# Tuning a nanobody against an Akkermansia DUF177 protein

A phenylalanine in a loop just beyond an acid-rich helix marks this site on the target, a DUF177 domain-containing protein from Akkermansia. All structures and effects on binding described here are computed, not measured.

Target sequence: MKRLLVELENLPEAGKKYSGELDSEIFGIDDEEVTSIGPLAFDLHVQRFENELFVRGNISAPFKFRCVRCLGYFDYVVEVCDFAASFQIDSQNVVDVSDSLREEIVLDFPAYPKCADGGMENDCMAKTPYFGVDKEGGTGVNSSAPIRNSGVWDALNELGDHH

Starting nanobody: QWQLVESGGGLVQAGGSLRLSCTASGRSFSSNSMGWYRQTAGNEREWVAYINPGGISLYADSVKGRFTISRDNAKNTVYLQMNSLKPEDTAVYYCAANSRRPVGYGSGPYVDSWGQGTPVTVSS

Modelled complex:
């Protein structure tokens, strides 16, 4: 399994950018309620200060979740635009940051996935019996557009660039 | 503030089974992600399994298909059912509460609390 390893000996003082993908095997999925449908993508800046390694940037991975309401499946991209982590440097020459990326993504899994999380609200609502109000309310759109969690992310992105 | 107590370890022959338990107190168990880790002497602690509040479960490749993590929110307990045990599974097993760190710089997931560990020995 491919891992993201940061070699400390050749790390520039100003830091280094790491961009790439990790195979979805890193997530360890063995559950009917979630399937990985693409790799863990990362775009990170890594910099050493004294005895700490700082990692920050953007990570994302796409998944298919089973809706707890209708038991159908929907696509959902977990994206962390303000990822930040630090690692203590003692005597090691290499820091493996892979587990930290996995852990951040899986913490953002919806605990009780619903079609609305992926923007596929109309599929779930069509299966739900309502008494004469199947088309009521909400954003009521035939949406195939991907979900972007823009509002909160925009605010956090501004904070995430600050040291 | 979290108190985590592991139990269920012991000596078992290869091919056998054990069920580990971890009982939590102090905080709202039902809203927290939980994990199992293991450690052999002289090595770093290794992730084994993870379960989120809704029951979505994840496993390290080395245990997939043999181990099952589960939770009982009414009892504040997380379990690890270990089947088809191998000598390589010999380790001290730790229960962990996984949380999101609230600190701005260096924020991200971390183990909020560890249990004391329960030793498992698998003889060949």
């Amino acid at each position: 399994m491919k891992r993201l390893l940061v070699e400390l000996e050749n790390l520039p003082e100003a830091g280094k950018k790491y961009s790439g993908e990790l195979d979805s095997e890193i997530f360890g999925i063995d559950d009917e309620e979630v399937t990985s449908i693409g790799p863990l993508a990362f775009d990170l800046h890594v910099q050493r200060f004294e005895n700490e390694l700082f990692v920050r940037g953007n990570i994302s991975a796409p998944f298919k979740f089973r809706c707890v309401r209708c038991l159908g499946y929907f696509d959902y991209v977990v994206e962390v635009c303000d990822f930040a982590a630090s690692f203590q440097i003692d005597s090691q020459n290499v820091v493996d940051v892979s587990d930290s990326l996995r852990e951040e993504i899986v913490l953002d899994f919806p605990a009780y996935p619903k079609c609305a999380d992926g923007g596929m609200e109309n599929d779930c609502m069509a299966k739900t019996p309502y008494f004469g109000v199947d088309k009521e309310g909400g954003t009521g759109v035939n949406s195939s557009a991907p979900i972007r969690n823009s509002g909160v992310w925009d605010a956090l992105n501004e904070l995430g660039d600050h040291h | 503030q979290w108190q985590l107590v592991e139990s269920g370890g012991g000596l078992v022959q290869a091919g056998g089974s054990l069920r580990l338990s971890c009982t939590a107190s102090g905080r709202s168990f039902s809203s927290n992600s939980m994990g199992w880790y293991r450690q052999t002497a002289g090595n770093e602690r290794e992730w084994v399994a993870y379960i989120n509040p809704g029951g979505i479960s994840l496993y390290a490749d080395s245990v997939k298909g043999r181990f099952t993590i589960s939770r009982d929110n009414a009892k504040n307990t997380v379990y690890l059912q270990m089947n088809s045990l191998k000598p390589e599974d010999t380790a001290v097993y730790y229960c962990a509460a996984n949380s999101r760190r609230p600190v701005g710089y260096g924020s991200g997931p971390y183990v909020d609390s560890w249990g004391q560990g329960t030793p498992v020995t698998v003889s060949s």

Numbering is sequential along each chain, without an antibody scheme. The phenylalanine, target F109, meets the binder's CDR2 residues I56 and L58. Binder S57 and Y59 follow the target's G28–D31 loop, while R100 and P109 in CDR3 face the helix. Each mutant is built from, and compared with, the best design so far: the incumbent.

## I56T

I56T makes the modelled interaction much weaker. This CDR2 isoleucine rests against target F65 and F109, and with threonine the binder has no reliable placement. A smaller, polar side chain probably covers these aromatic rings poorly.

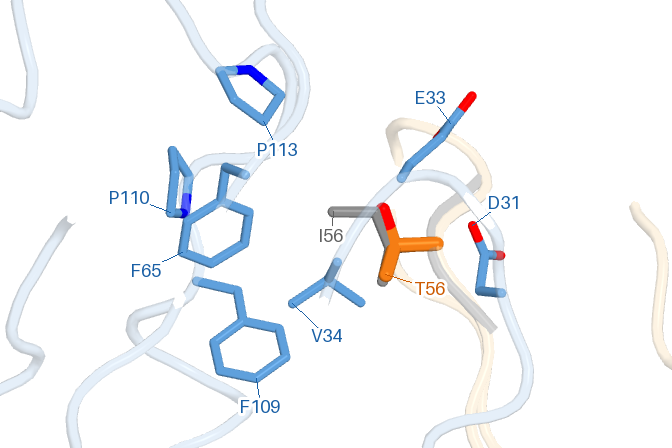
I56T overlaid on the earlier pose, with the old side chain gray, the new one orange, and target residues including F65 and F109 blue. Each close-up shows one of several predicted models, with close polar atoms joined by dashes; a bond that most other predictions lack is treated as absent in the text.

## Y59H

Predicted affinity increases with Y59H, and this mutant becomes the incumbent. In CDR2, histidine keeps tyrosine's backbone hydrogen bond with target G28 and its packing against D30, and adds a hydrogen bond to D30 that may explain the gain. Elsewhere, binder Y37 bonds to target E103, and binder I56 trades target F109 for P113.

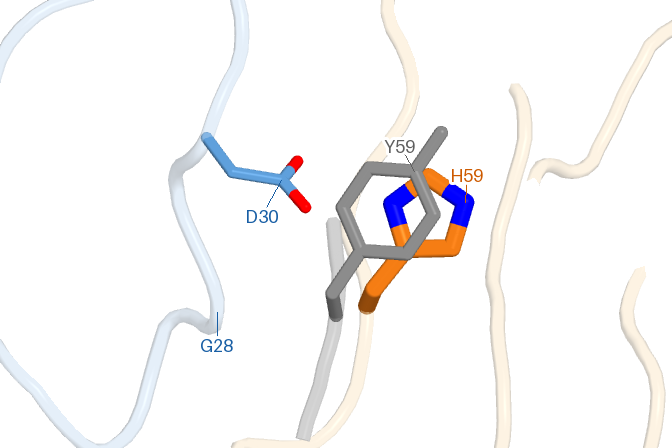
Y59H beside target G28 and D30.

## G104I

G104I is predicted to be strongly deleterious. This CDR3 glycine has no stable target contact, yet the mutant cannot be docked with confidence. Contacts do not explain the loss; the loop may need glycine's flexibility or small size.

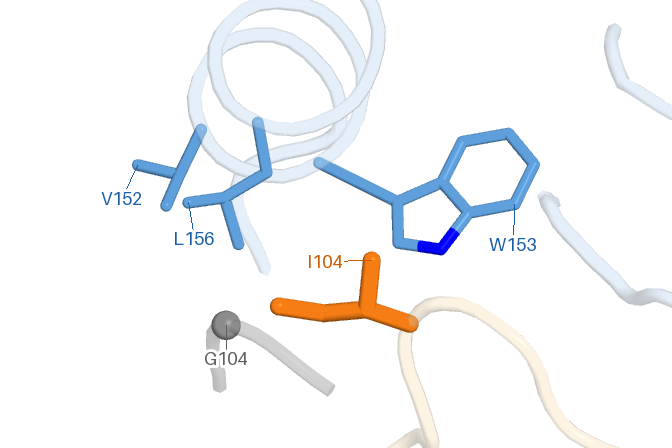
G104I overlaid on the earlier pose, near target V152, W153 and L156.

## G54V

With G54V, predicted affinity is far lower. The CDR2 glycine only brushes target A111 and Y112, and valine leaves the binding mode uncertain. A branched side chain may strain the turn or crowd the target loop.

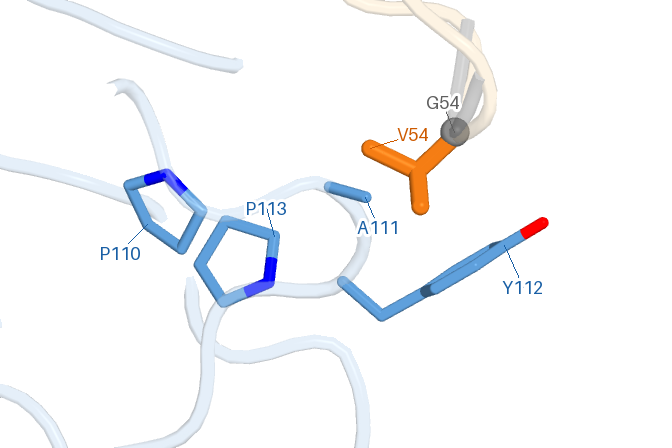
G54V overlaid on the earlier pose, near target A111 and Y112.

## H59Y/S107E/G108Y

The predicted effect of H59Y/S107E/G108Y is strongly negative. In the incumbent, H59 bonds to target D30, while in CDR3, S107 bonds to the target A84 backbone and G108 grazes A84 and E104. No dependable complex emerges for the mutant. Added bulk and negative charge near an acidic helix are plausible causes, but no change is isolated.

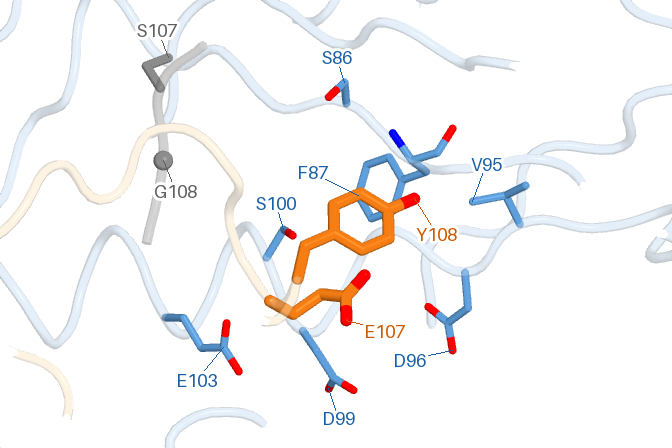
S107E/G108Y overlaid on the earlier pose, near target S86, D99 and E103.

## S57R

The modelled interaction gets stronger with S57R, which is carried forward alongside Y59H. The CDR2 serine hydrogen-bonds to target D31; arginine forms a salt bridge with it. A positive charge appears to suit this acidic loop.

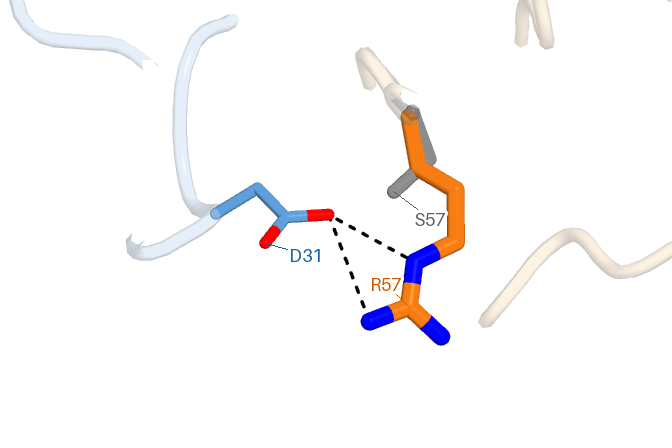
S57R beside target D31.

## Y50D/L58I/G106N

Y50D/L58I/G106N sharply decreases predicted affinity. In the incumbent's CDR2, Y50 lies against target V106, and L58 nestles among target G28, I29, V106 and F109; G106 in CDR3 has no regular partner. The mutant's placement is unreliable. Aspartate facing a hydrophobic patch is a likely liability, though the other changes may contribute.

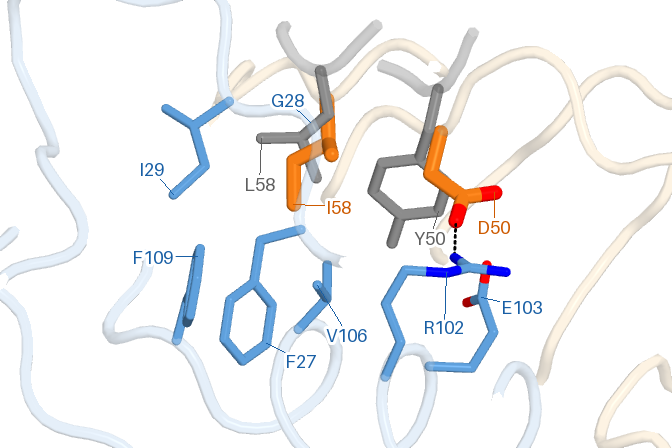
Y50D/L58I with target G28, I29, V106 and F109.

## S33Y/S99R/P109M

For S33Y/S99R/P109M, the modelled interaction is much weaker. Binder S33 in CDR1 and S99 in CDR3 skim target L107, while P109 sits against target E103 and E104. Every replacement is larger, so crowding is possible, but there is no trustworthy mutant complex to show it.

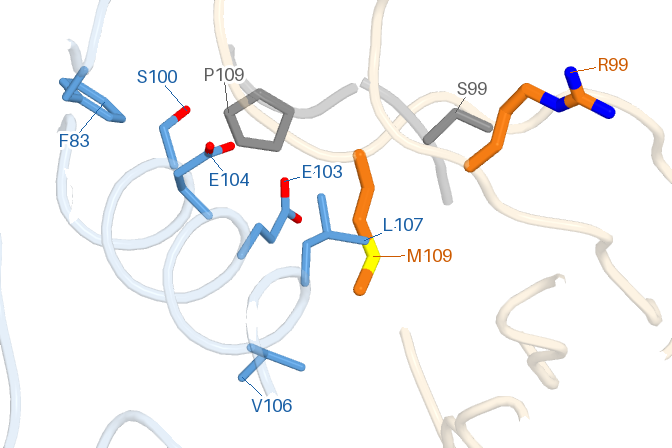
S99R/P109M with target E103, E104 and L107.

## R100E/G108A/P109L

R100E/G108A/P109L is predicted to be highly deleterious. In CDR3, R100 forms salt bridges with target E104 and D108 and leans on L107; glutamate keeps none of this. A108 loses glycine's backbone bond with target A84, and L109 retains target E103 but not E104. The binder shifts, and its R101 pairs with E104 instead. Charge repulsion probably contributes, although the changes are not separated.

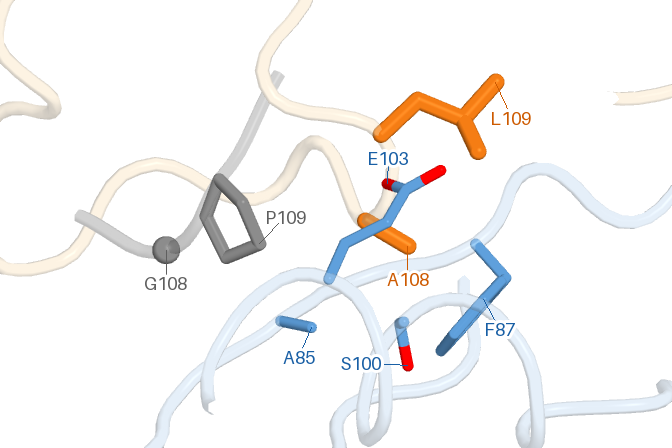
G108A/P109L near target S100 and E103, with the old binder overlaid on the new pose.

## P109N

P109N is predicted to be neutral, so the incumbent keeps proline. Packing against target E103 and E104 gives way to hydrogen bonds with target S100 and E103, and binder G108 and Y110 gain bonds to the same helix. However, binder R100 loses its E104 salt bridge and L107 contact, and G108 releases target A84. The gains and losses seem to cancel.

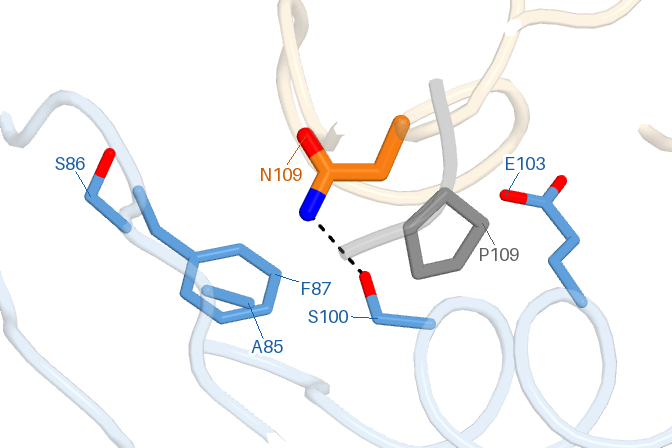
P109N near target S100 and E103, with the old binder overlaid on the new pose.

## I56V

Predicted affinity decreases steeply with I56V. Isoleucine contacts target F65 and P113, whereas valine meets V34 and F109. Binder R57 gains a backbone bond with target D30, but framework K64 leaves target G28. Together with I56T, this suggests that isoleucine's reach matters and that being hydrophobic is not enough.

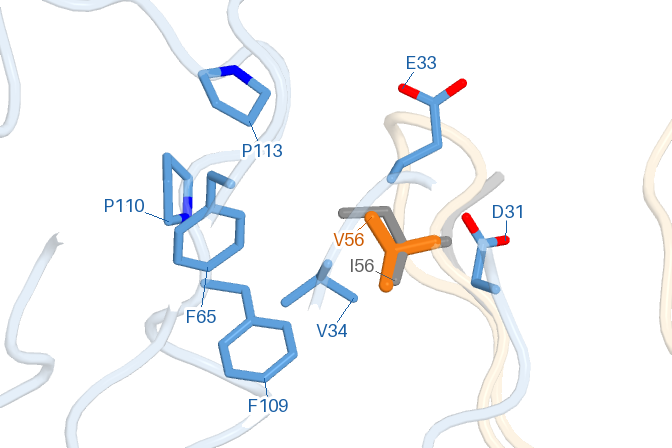
I56V among target V34, F65, F109 and P113.

## P53V/V103S/P109G

P53V/V103S/P109G has a large negative predicted effect. Binder position 53 in CDR2 still grazes target A111 and Y112, and position 103 in CDR3 still lacks a stable partner. G109 replaces proline's packing with backbone hydrogen bonds to target S100 and E104. Losing proline's rigidity may be costly, but the cause is not isolated.

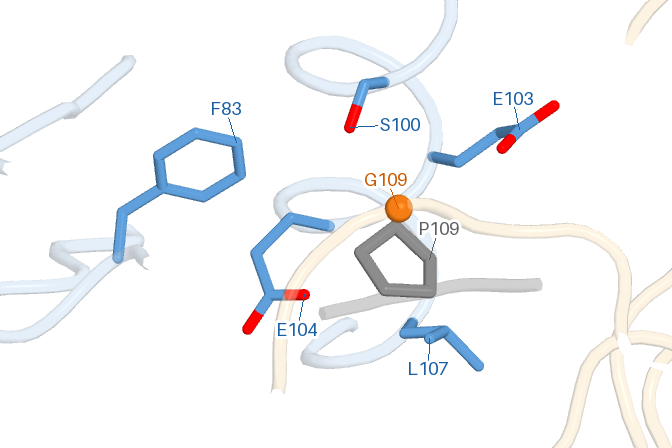
P109G with target S100, E103 and E104.

## P53V/H59Y/Y105G

Predicted affinity is higher with P53V/H59Y/Y105G, which becomes the incumbent and retains R57. V53 settles against target A111, Y59 gives up the hydrogen bond to target D30, and G105 in CDR3 loses tyrosine's contact with target F54. Meanwhile, binder V103 gains packing against target A84 and A85, and R100 against target E104. A better-seated CDR3 may outweigh the losses, though this mutant alone cannot assign credit.

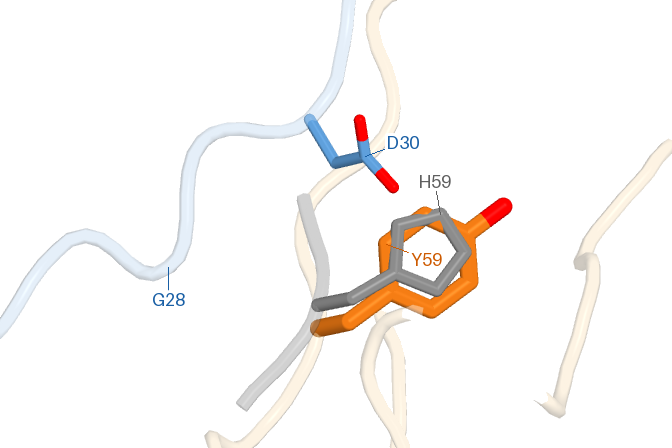
H59Y beside target G28 and D30.

## G108Y

The modelled interaction gets much weaker with G108Y. Glycine's backbone pairs with that of target A84, on a strand, whereas tyrosine finds no lasting contact. Binder V103 also loses A84, and R100 loses its packing against target E104. There is probably no room for a ring where the backbones approach so closely.

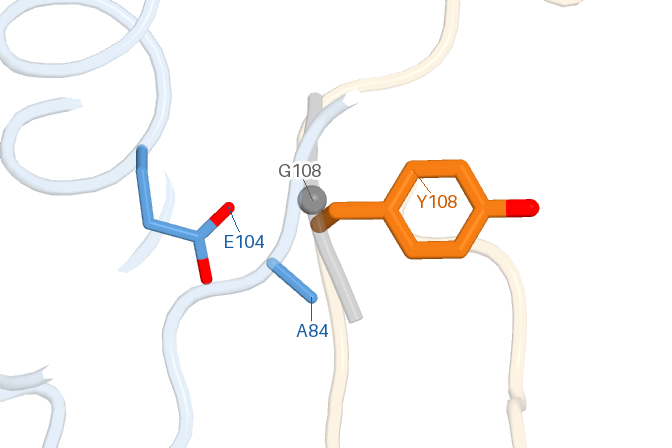
G108Y with target A84 and E104.

## G105Y

The reversion G105Y is predicted to be strongly deleterious. Neither residue holds a steady target contact here, but with tyrosine, binder V103 loses target A84 and A85, and R100 loses its packing against target E104. This isolates position 105: glycine appears to help indirectly, by letting neighbouring residues settle onto the target.

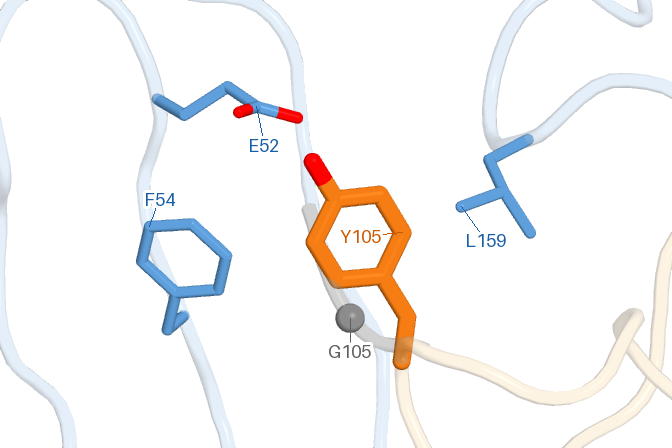
G105Y near target E52, F54 and L159.

## Y59H/G108Y/P109N

Y59H/G108Y/P109N gives far lower predicted affinity. The incumbent uses these positions to engage target G28 and D30, A84, and the acidic helix, respectively; the mutant has no convincing bound arrangement. G108Y is the likeliest cause, since Y59H and P109N alone are predicted to be beneficial and neutral in earlier backgrounds.

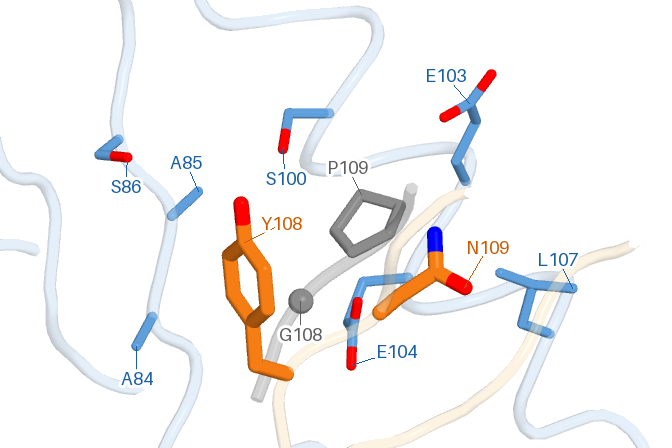
G108Y/P109N with target A84, S100, E103 and E104.

## R57S

R57S greatly decreases predicted affinity. Arginine holds target D31 through a salt bridge and a backbone hydrogen bond, and with serine the complex becomes uncertain. This agrees with S57R in suggesting that charge pairing matters here.

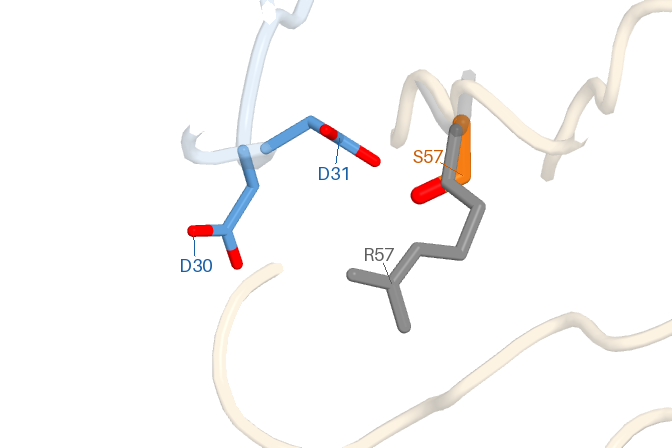
R57S overlaid on the earlier pose, beside target D30 and D31.

## The resulting design

The best design overall is P53V/S57R/Y105G, with position 59 back to tyrosine. Its interface is confidently modelled, and its predicted affinity is far higher than the starting nanobody's.

Final sequence: QWQLVESGGGLVQAGGSLRLSCTASGRSFSSNSMGWYRQTAGNEREWVAYINVGGIRLYADSVKGRFTISRDNAKNTVYLQMNSLKPEDTAVYYCAANSRRPVGGGSGPYVDSWGQGTPVTVSS

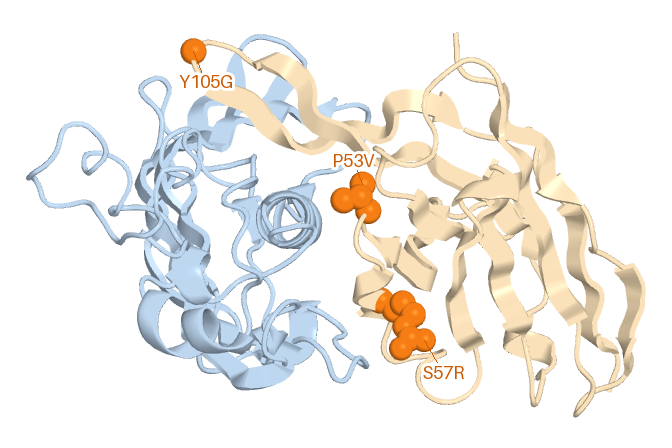
The final complex, with the target pale blue, the binder pale orange, and side chains that differ from the start as orange spheres.

## What this target wants

The predictions favor a hydrophobic CDR2 core flanked by positive charges. Binder Y50, I56 and L58 cover the patch formed by target F65, V106 and F109, with isoleucine preferred over valine or threonine at 56. Binder R57 pairs with target D31, and R100 with target E104 and D108. Binder position 59 keeps its backbone bond to target G28 as either tyrosine or histidine.

In CDR3, the predictions favor glycine at 104, 105 and 108, probably so that the loop can lie along the target strand around A84. Binder position 109 accepts proline or asparagine against the helix.

They argue against enlarging those glycines or binder G54, shortening I56, and removing the charge at 57. Acidic residues at binder positions 50, 100 and 107 also look unfavorable, although that evidence comes only from combined changes.